Client: My target is chorismate mutase from Mycobacteriales, and my binder is a nanobody aimed at a mostly helical site on it.

Target: MAANKWNTKAPIEDPARVEQVLVTVATDASAQGVDPDRVRRMFRDQISATESIQYTRFAQWKLDPAVAPATAPDLASSRGVIDGLNRTMVDQMVAQWPLLQSPDCGQRVREATDAVAASRGLDELYRHALSFATRSYCG

Starting nanobody: QLQLVESGGGLVQAGGSLRLSCTASGSSDAMGWFRQGPGKEREFVAVIDTRSGETYYVDSVKGRFTISRDNAKNTLYLQMNSLKSEDTAVYYCAALVRILLELEYYWGKGTRVTVSS

Predicted starting complex, target first:
């Protein structure tokens, strides 16, 4: 994703694609009986956190082009696969919706994000981005 | 870190079948098969979402190839039927790990499939 944008000189922010994703996930949430505006906001936070990581990588590669990817086959450009992964995220939000509405939500989200950060060895940048990405999960 | 080991490649006549296998050392959000033919870029073949079980195929293999996964063995399969000469390629197993909305790819070393006419 970031490597593909770097090598093709594509902009990090793609407002048209972002809007397409947000409409799709909101529609999916509505069809499953959960608040589409909340799911839209949750995904917007995910997108913004992801863009922050991409800007940081671009900044690093600008200062040290030798470590930037010289060639990256773009095998993730299939919109069908990405849309399907987004749908799976919505399905998981729907499955967890009662927890997201409960007074335990804040604790559960912190526990989940800490577990993800630990299991995947995420550095401080990713930990901050993950906290931002989940900031609207509980309302 | 996440390691992938493919097997099952070989030489087969057109119209024949092969089954590829890939064992992963860890979990991922999706797994898939990609291939690189002679003088071509690596292309998407099939992906399975490891949570939903949803499958996706490139049009040229629909109806001929079937991707599947054995969760207990953390093993990915590609059943390839009605093979054609244009299916000749090195086939790579991939694990797709999603952090935020970024997608990181972990690749196996590949297994060669040659389809003779």
């Amino acid at each position: 994703m970031a490597a593909n944008k770097w090598n093709t000189k594509a902009p990090i922010e793609d407002p048209a694609r972002v809007e397409q994703v947000l409409v799709t996930v909101a529609t999916d949430a509505s069809a499953q009986g959960v608040d589409p505006d909340r799911v839209r906001r949750m995904f917007r936070d995910q997108i913004s956190a992801t863009e922050s990581i991409q800007y940081t990588r671009f900044a690093q590669w600008k200062l040290d082009p030798a470590v930037a990817p010289a060639t990256a086959p773009d095998l993730a450009s299939s919109r069908g696969v990405i849309d399907g992964l987004n749908r799976t995220m919505v399905d998981q939000m729907v499955a967890q919706w009662p927890l997201l509405q409960s007074p335990d939500c804040g604790q559960r989200v912190r526990e989940a994000t800490d577990a993800v950060a630990a299991s995947r060895g995420l550095d401080e940048l990713y930990r901050h981005a993950l906290s931002f990405a989940t900031r609207s999960y509980c309302g | 870190q996440l390691q992938l080991v493919e097997s099952g490649g070989g030489l087969v006549q057109a119209g024949g079948s092969l089954r590829l296998s890939c064992t992963a050392s860890g979990s991922s959000d999706a797994m898939g098969w990609f291939r690189q033919g002679p003088g071509k870029e690596r292309e998407f073949v099939a992906v399975i979402d490891t949570r939903s079980g949803e499958t996706y195929y490139v049009d040229s293999v629909k109806g001929r190839f079937t991707i599947s996964r054995d969760n207990a063995k953390n093993t990915l399969y590609l059943q390839m039927n009605s093979l054609k000469s244009e299916d000749t390629a090195v086939y790579y197993c991939a694990a797709l790990v999603r952090i935020l909305l970024e997608l990181e790819y972990y690749w196996g070393k590949g297994t060669r499939v040659t389809v003779s006419s």

Consultant: Every structure and outcome here is computed, and none is measured. Numbering runs sequentially along each chain, without an antibody scheme.

Client: Binder Arg98 hydrogen-bonds to target Asn86, and binder Glu102 to target Gln54 and the Ala2 backbone. Does Arg98Leu/Glu102Asp outperform the start?

Consultant: No, it is predicted to underperform by far. Both new residues only graze the target, and binder Leu101 loses its hold on target Thr50. Shorter reach may be responsible, but the two effects can't be separated.

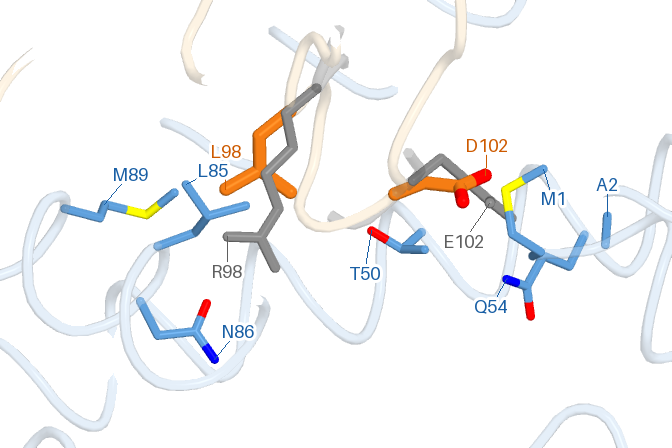
Arg98Leu/Glu102Asp near target Ala2, Gln54 and Asn86, with old side chains gray, new ones orange and target residues blue. Only one of the repeated predictions is pictured each time, with dashes for its possible hydrogen bonds; some don't hold up in repeat predictions, and the text doesn't count them.

Client: Binder Ser52 and Glu54 skim target Thr88 and Arg87, while Arg98 bonds to target Asn86. Could Ser52Gln/Glu54Tyr/Arg98Asp cost some grip?

Consultant: Yes, the predicted grip loosens greatly. No reliable pose emerges, so contacts can't explain why, though shortening residue 98 and reversing its charge is one suspect.

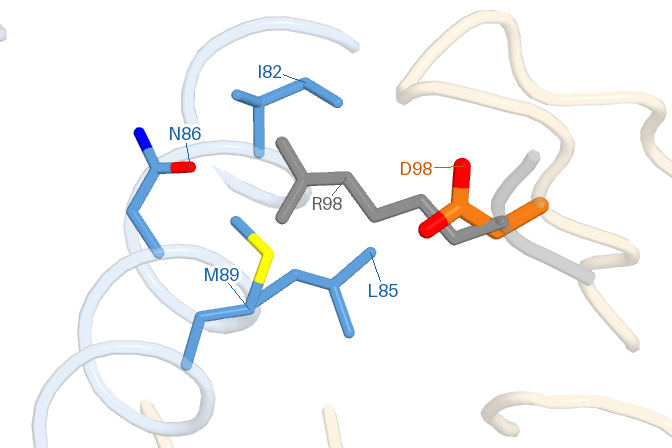
Arg98Asp beside target Leu85, Asn86 and Met89.

Client: What is the expected outcome of Arg51Lys/Arg98Ile, which replaces the arginines touching target Thr88 and Asn86?

Consultant: Probably much diminished binding, with no dependable placement. Lysine keeps the charge at 51, so I suspect the short, branched Ile98 more.

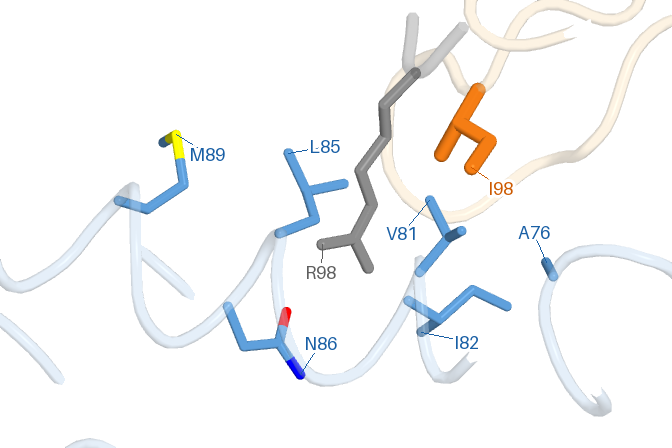
Arg98Ile among target Ile82, Leu85 and Asn86.

Client: Binder Leu101 nestles among target Gln46, Ile47, Thr50 and Met89. Does Leu101Phe impair binding?

Consultant: Yes, predicted binding is severely impaired. The backbone bond to target Thr50 survives, and the ring reaches target Phe43 while leaving Met89. A rigid aromatic group may fit this pocket poorly.

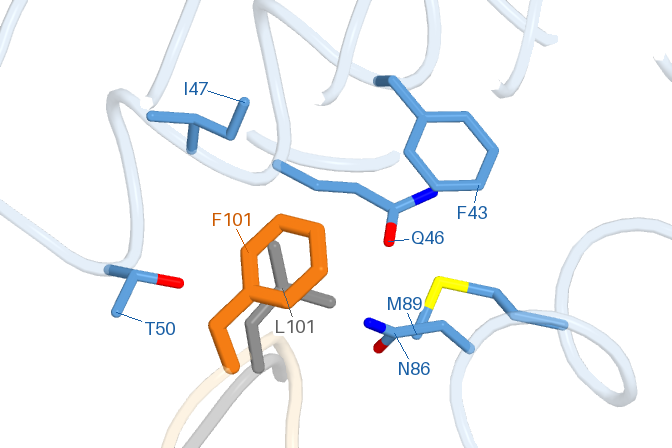
Leu101Phe with target Phe43, Gln46, Ile47 and Thr50.

Client: Binder Leu96 has no steady target contact, while Leu101 occupies that pocket. Could Leu96Ile/Leu101Met boost affinity?

Consultant: Yes, a boost is predicted, making this the best design so far. Ile96 meets target Val81, and Met101 retains target Gln46, Ile47 and Thr50. Either the added nonpolar contact or methionine's flexibility could be helping.

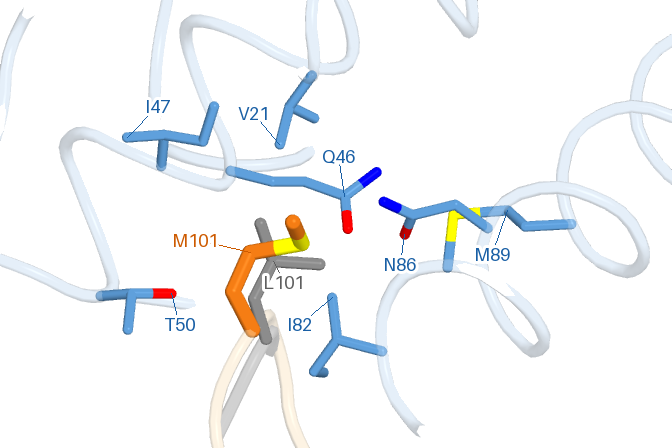
Leu101Met surrounded by target Gln46, Ile47 and Thr50.

Client: In that design, binder Asp49 bonds to target Thr88, Met101 fills the pocket, and Glu102 bonds to target Met1, Ala2 and Gln54. True or false: Asp49Asn/Met101Gln/Glu102Asp alters binding very little.

Consultant: False; predicted binding improves, and all three changes carry forward. Asn49 keeps the bond to target Thr88, and Asp102 those to target Met1 and Gln54. Gln101 adds hydrogen bonds to target Gln46 and Asn86. Its amide plausibly satisfies the pocket's polar groups, although its contribution isn't isolated.

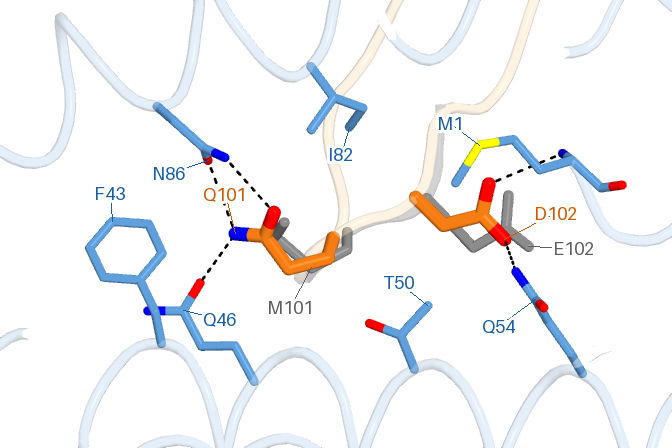
Met101Gln/Glu102Asp with target Met1, Gln46, Gln54 and Asn86.

Client: Binder Arg98 now touches target Leu85, Asn86, Met89 and Arg120. Binder Ala30 grazes target Val81, and Leu103 rests against target Ser78, Val81 and Ile82. Does Ala30Ser/Arg98Ser/Leu103Ile outperform the best design so far?

Consultant: No, it underperforms badly in the prediction. Ile103 keeps the same partners and Ser30 remains peripheral, but Ser98 retains only its backbone bond to target Arg120. Losing arginine's long side chain seems the likeliest cause.

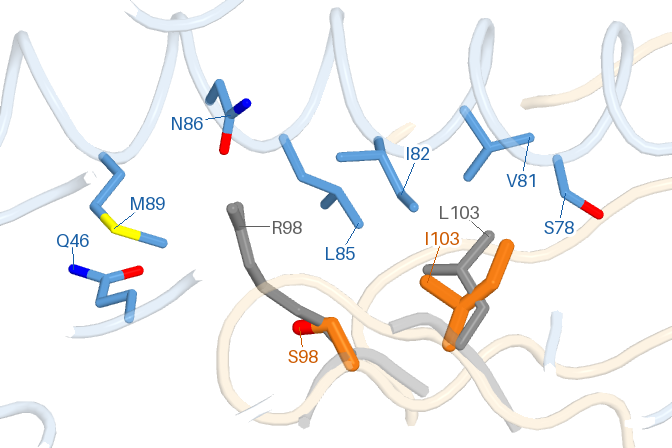
Arg98Ser/Leu103Ile beside target Val81, Ile82, Leu85 and Asn86.

Client: Binder Val47 contacts target Val81, Asn49 bonds to target Thr88, and Glu54 forms a salt bridge with target Arg87. Could Val47Ile/Asn49Gln/Glu54Tyr weaken the hold?

Consultant: Yes, the modelled hold loosens sharply, leaving no trustworthy pose to inspect. All three side chains grow and a negative charge disappears, so crowding or a broken salt bridge could contribute.

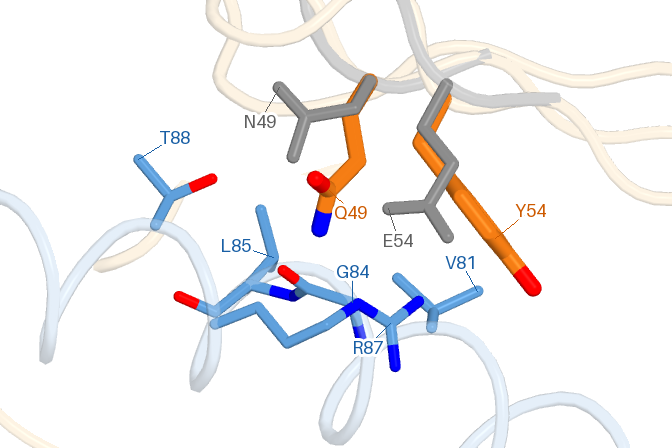
Asn49Gln/Glu54Tyr laid onto the earlier design's pose, near target Gly84, Arg87 and Thr88.

Client: Binder Val47 leans on target Val81, and Asp102 bonds to target Gln54 and the Met1 backbone. What should I expect from Val47Ala/Asp102Thr?

Consultant: Diminished binding is expected. Ala47 scarcely reaches target Val81, and Thr102 touches target Thr50 but makes neither hydrogen bond. Both losses may matter.

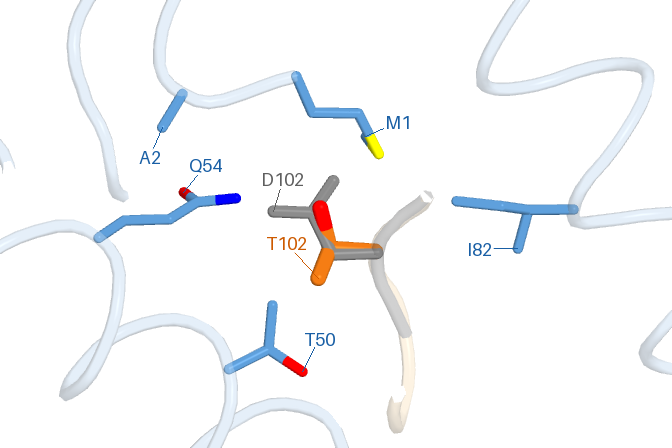
Asp102Thr near target Met1, Thr50 and Gln54.

Client: Does Arg98Met/Asp102Glu impair binding? The current side chains bond to target Asn86 and Gln54, respectively.

Consultant: No; predicted binding stays about level, so the best design so far stands. Met98 lies against target Ile82 and Leu85, and Glu102 bonds to the target backbone at Met1 and Ala2. A long, flexible chain at 98 may matter more than charge, unless Glu102 is compensating.

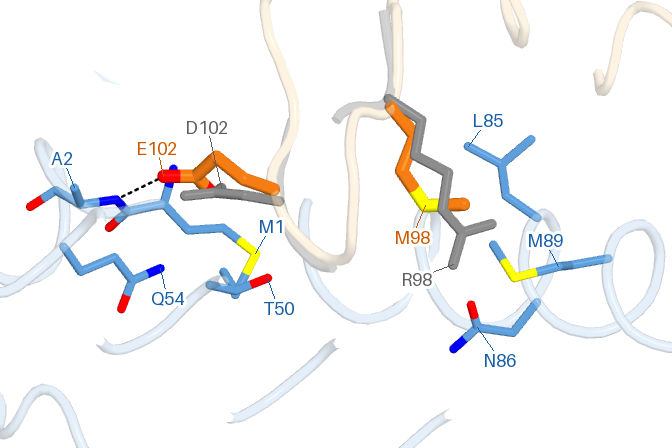
Arg98Met/Asp102Glu with target Met1, Ala2, Leu85 and Asn86.

Client: Binder Leu100 sits among target Ala49, Thr50, Ala129 and Leu130, and binder Leu103 against target Ser78, Val81 and Ile82. Could Leu100His/Leu103Asp raise affinity?

Consultant: No, computed binding falls steeply. The pose is too uncertain to read, but polar or charged groups probably suit these largely nonpolar patches poorly.

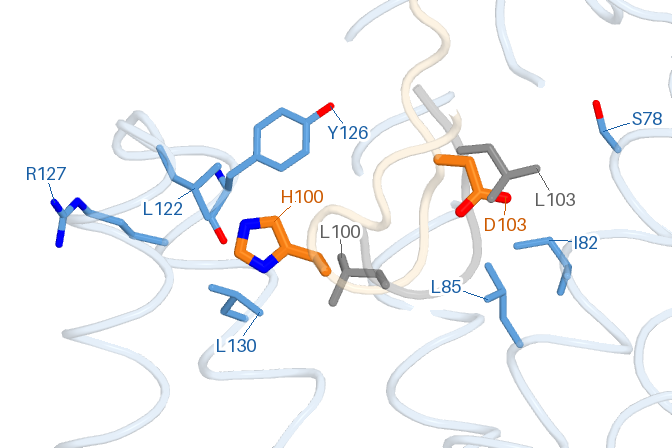
Leu100His/Leu103Asp overlaid on the earlier design's pose, near target Ser78, Ile82, Tyr126 and Leu130.

Client: Binder Ser52 brushes target Thr88, and Leu100 covers the patch around target Ala129. True or false: Ser52Asn/Leu100Trp makes little difference.

Consultant: False; predicted binding deteriorates. Asn52 gains a bond to target Thr88 and Trp100 reaches target Gln46 and Ala133. However, binder Asp29 and Arg98 lose their links to target Arg120, and binder Ile99 leaves target Tyr126. The bulky ring may displace its neighbours.

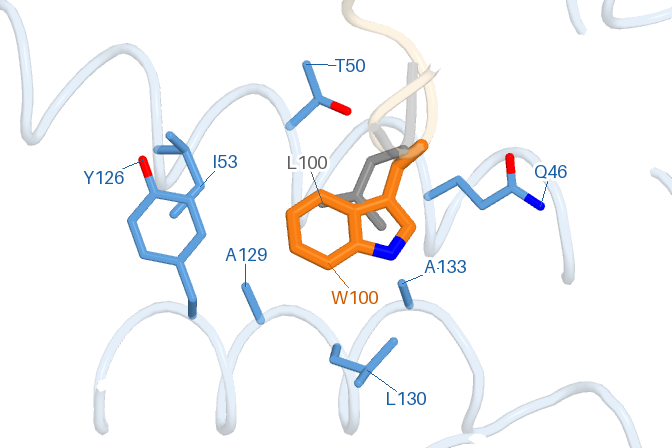
Leu100Trp among target Gln46, Ala129, Leu130 and Ala133.

Client: Binder Asn49 hydrogen-bonds to target Thr88. Does Asn49Leu outperform the best design so far?

Consultant: Yes, it is predicted to outperform, and the change is kept. Leu49 trades that bond for packing against target Gly84 and Leu85. Elsewhere, binder Glu104 gains a salt bridge to target Arg57, and binder Tyr56 a hydrogen bond to target Arg87. Nonpolar cover of this helix appears worth more than the lost bond.

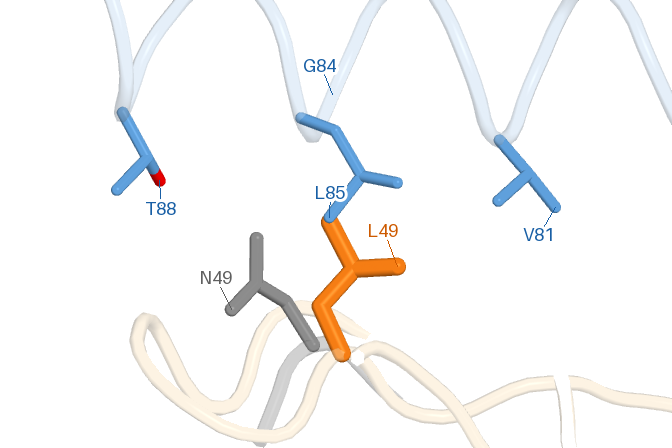
Asn49Leu beside target Gly84, Leu85 and Thr88.

Client: Binder Asp29 rests on target Leu85, while Ala30 hardly meets target Val81. Could Asp29Ser/Ala30Arg cost some grip?

Consultant: Yes, the expected grip is far looser. Without a credible pose the cause stays open, though arginine may not fit where alanine does.

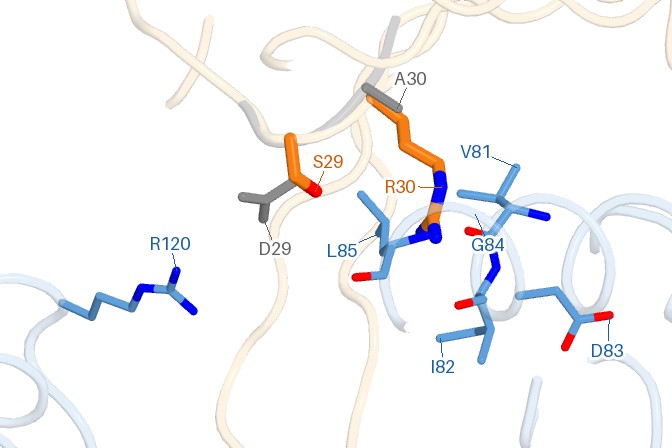
Asp29Ser/Ala30Arg placed on the earlier design's pose, near target Val81, Leu85 and Arg120.

Client: Binder Ser52 only skims target Thr88. What is the expected outcome of Ser52Lys?

Consultant: Probably unchanged binding, so it isn't kept. Lys52 forms a salt bridge with target Asp91, but the one between binder Glu104 and target Arg57 disappears, perhaps cancelling the gain.

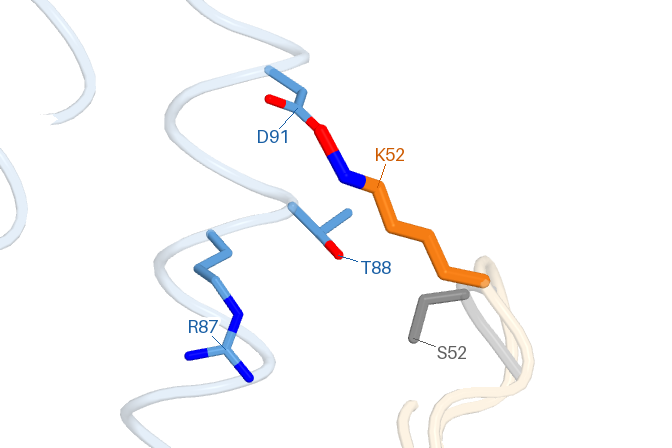
Ser52Lys near target Arg87, Thr88 and Asp91.

Client: Which design is best overall?

Consultant: The one carrying Asp49Leu/Leu96Ile/Leu101Gln/Glu102Asp relative to the start. Its predicted binding is far better, and its interface is modelled with confidence.

Best design: QLQLVESGGGLVQAGGSLRLSCTASGSSDAMGWFRQGPGKEREFVAVILTRSGETYYVDSVKGRFTISRDNAKNTLYLQMNSLKSEDTAVYYCAAIVRILQDLEYYWGKGTRVTVSS

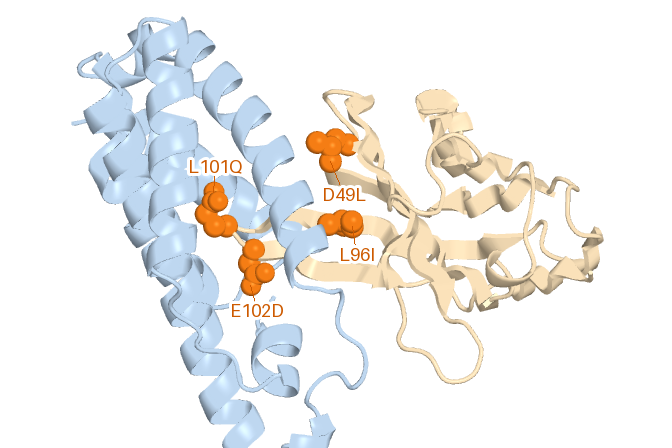
The whole final complex, with the target pale blue, the binder pale orange and side chains that differ from the start as orange spheres.

Client: So what does this target want from a binder?

Consultant: The predictions favor an interface centred on binder residues 98 to 103. Position 98 suits a long, flexible arginine or methionine, while 100 and 103 suit leucine against nonpolar patches. Glutamine at 101 combines packing with hydrogen bonds to target Gln46 and Asn86, and an acidic residue at 102 engages the target's N-terminal backbone. Around this core, binder Val47, Leu49 and Ile96 cover the target helix from Val81 to Leu85, and binder Glu54 pairs with target Arg87.

The clearest thing to avoid is phenylalanine at 101. Less certainly, because they come with other changes, the predictions disfavor short or branched residues at 98, histidine or tryptophan at 100, threonine at 102, aspartate at 103, tyrosine at 54 and arginine at 30.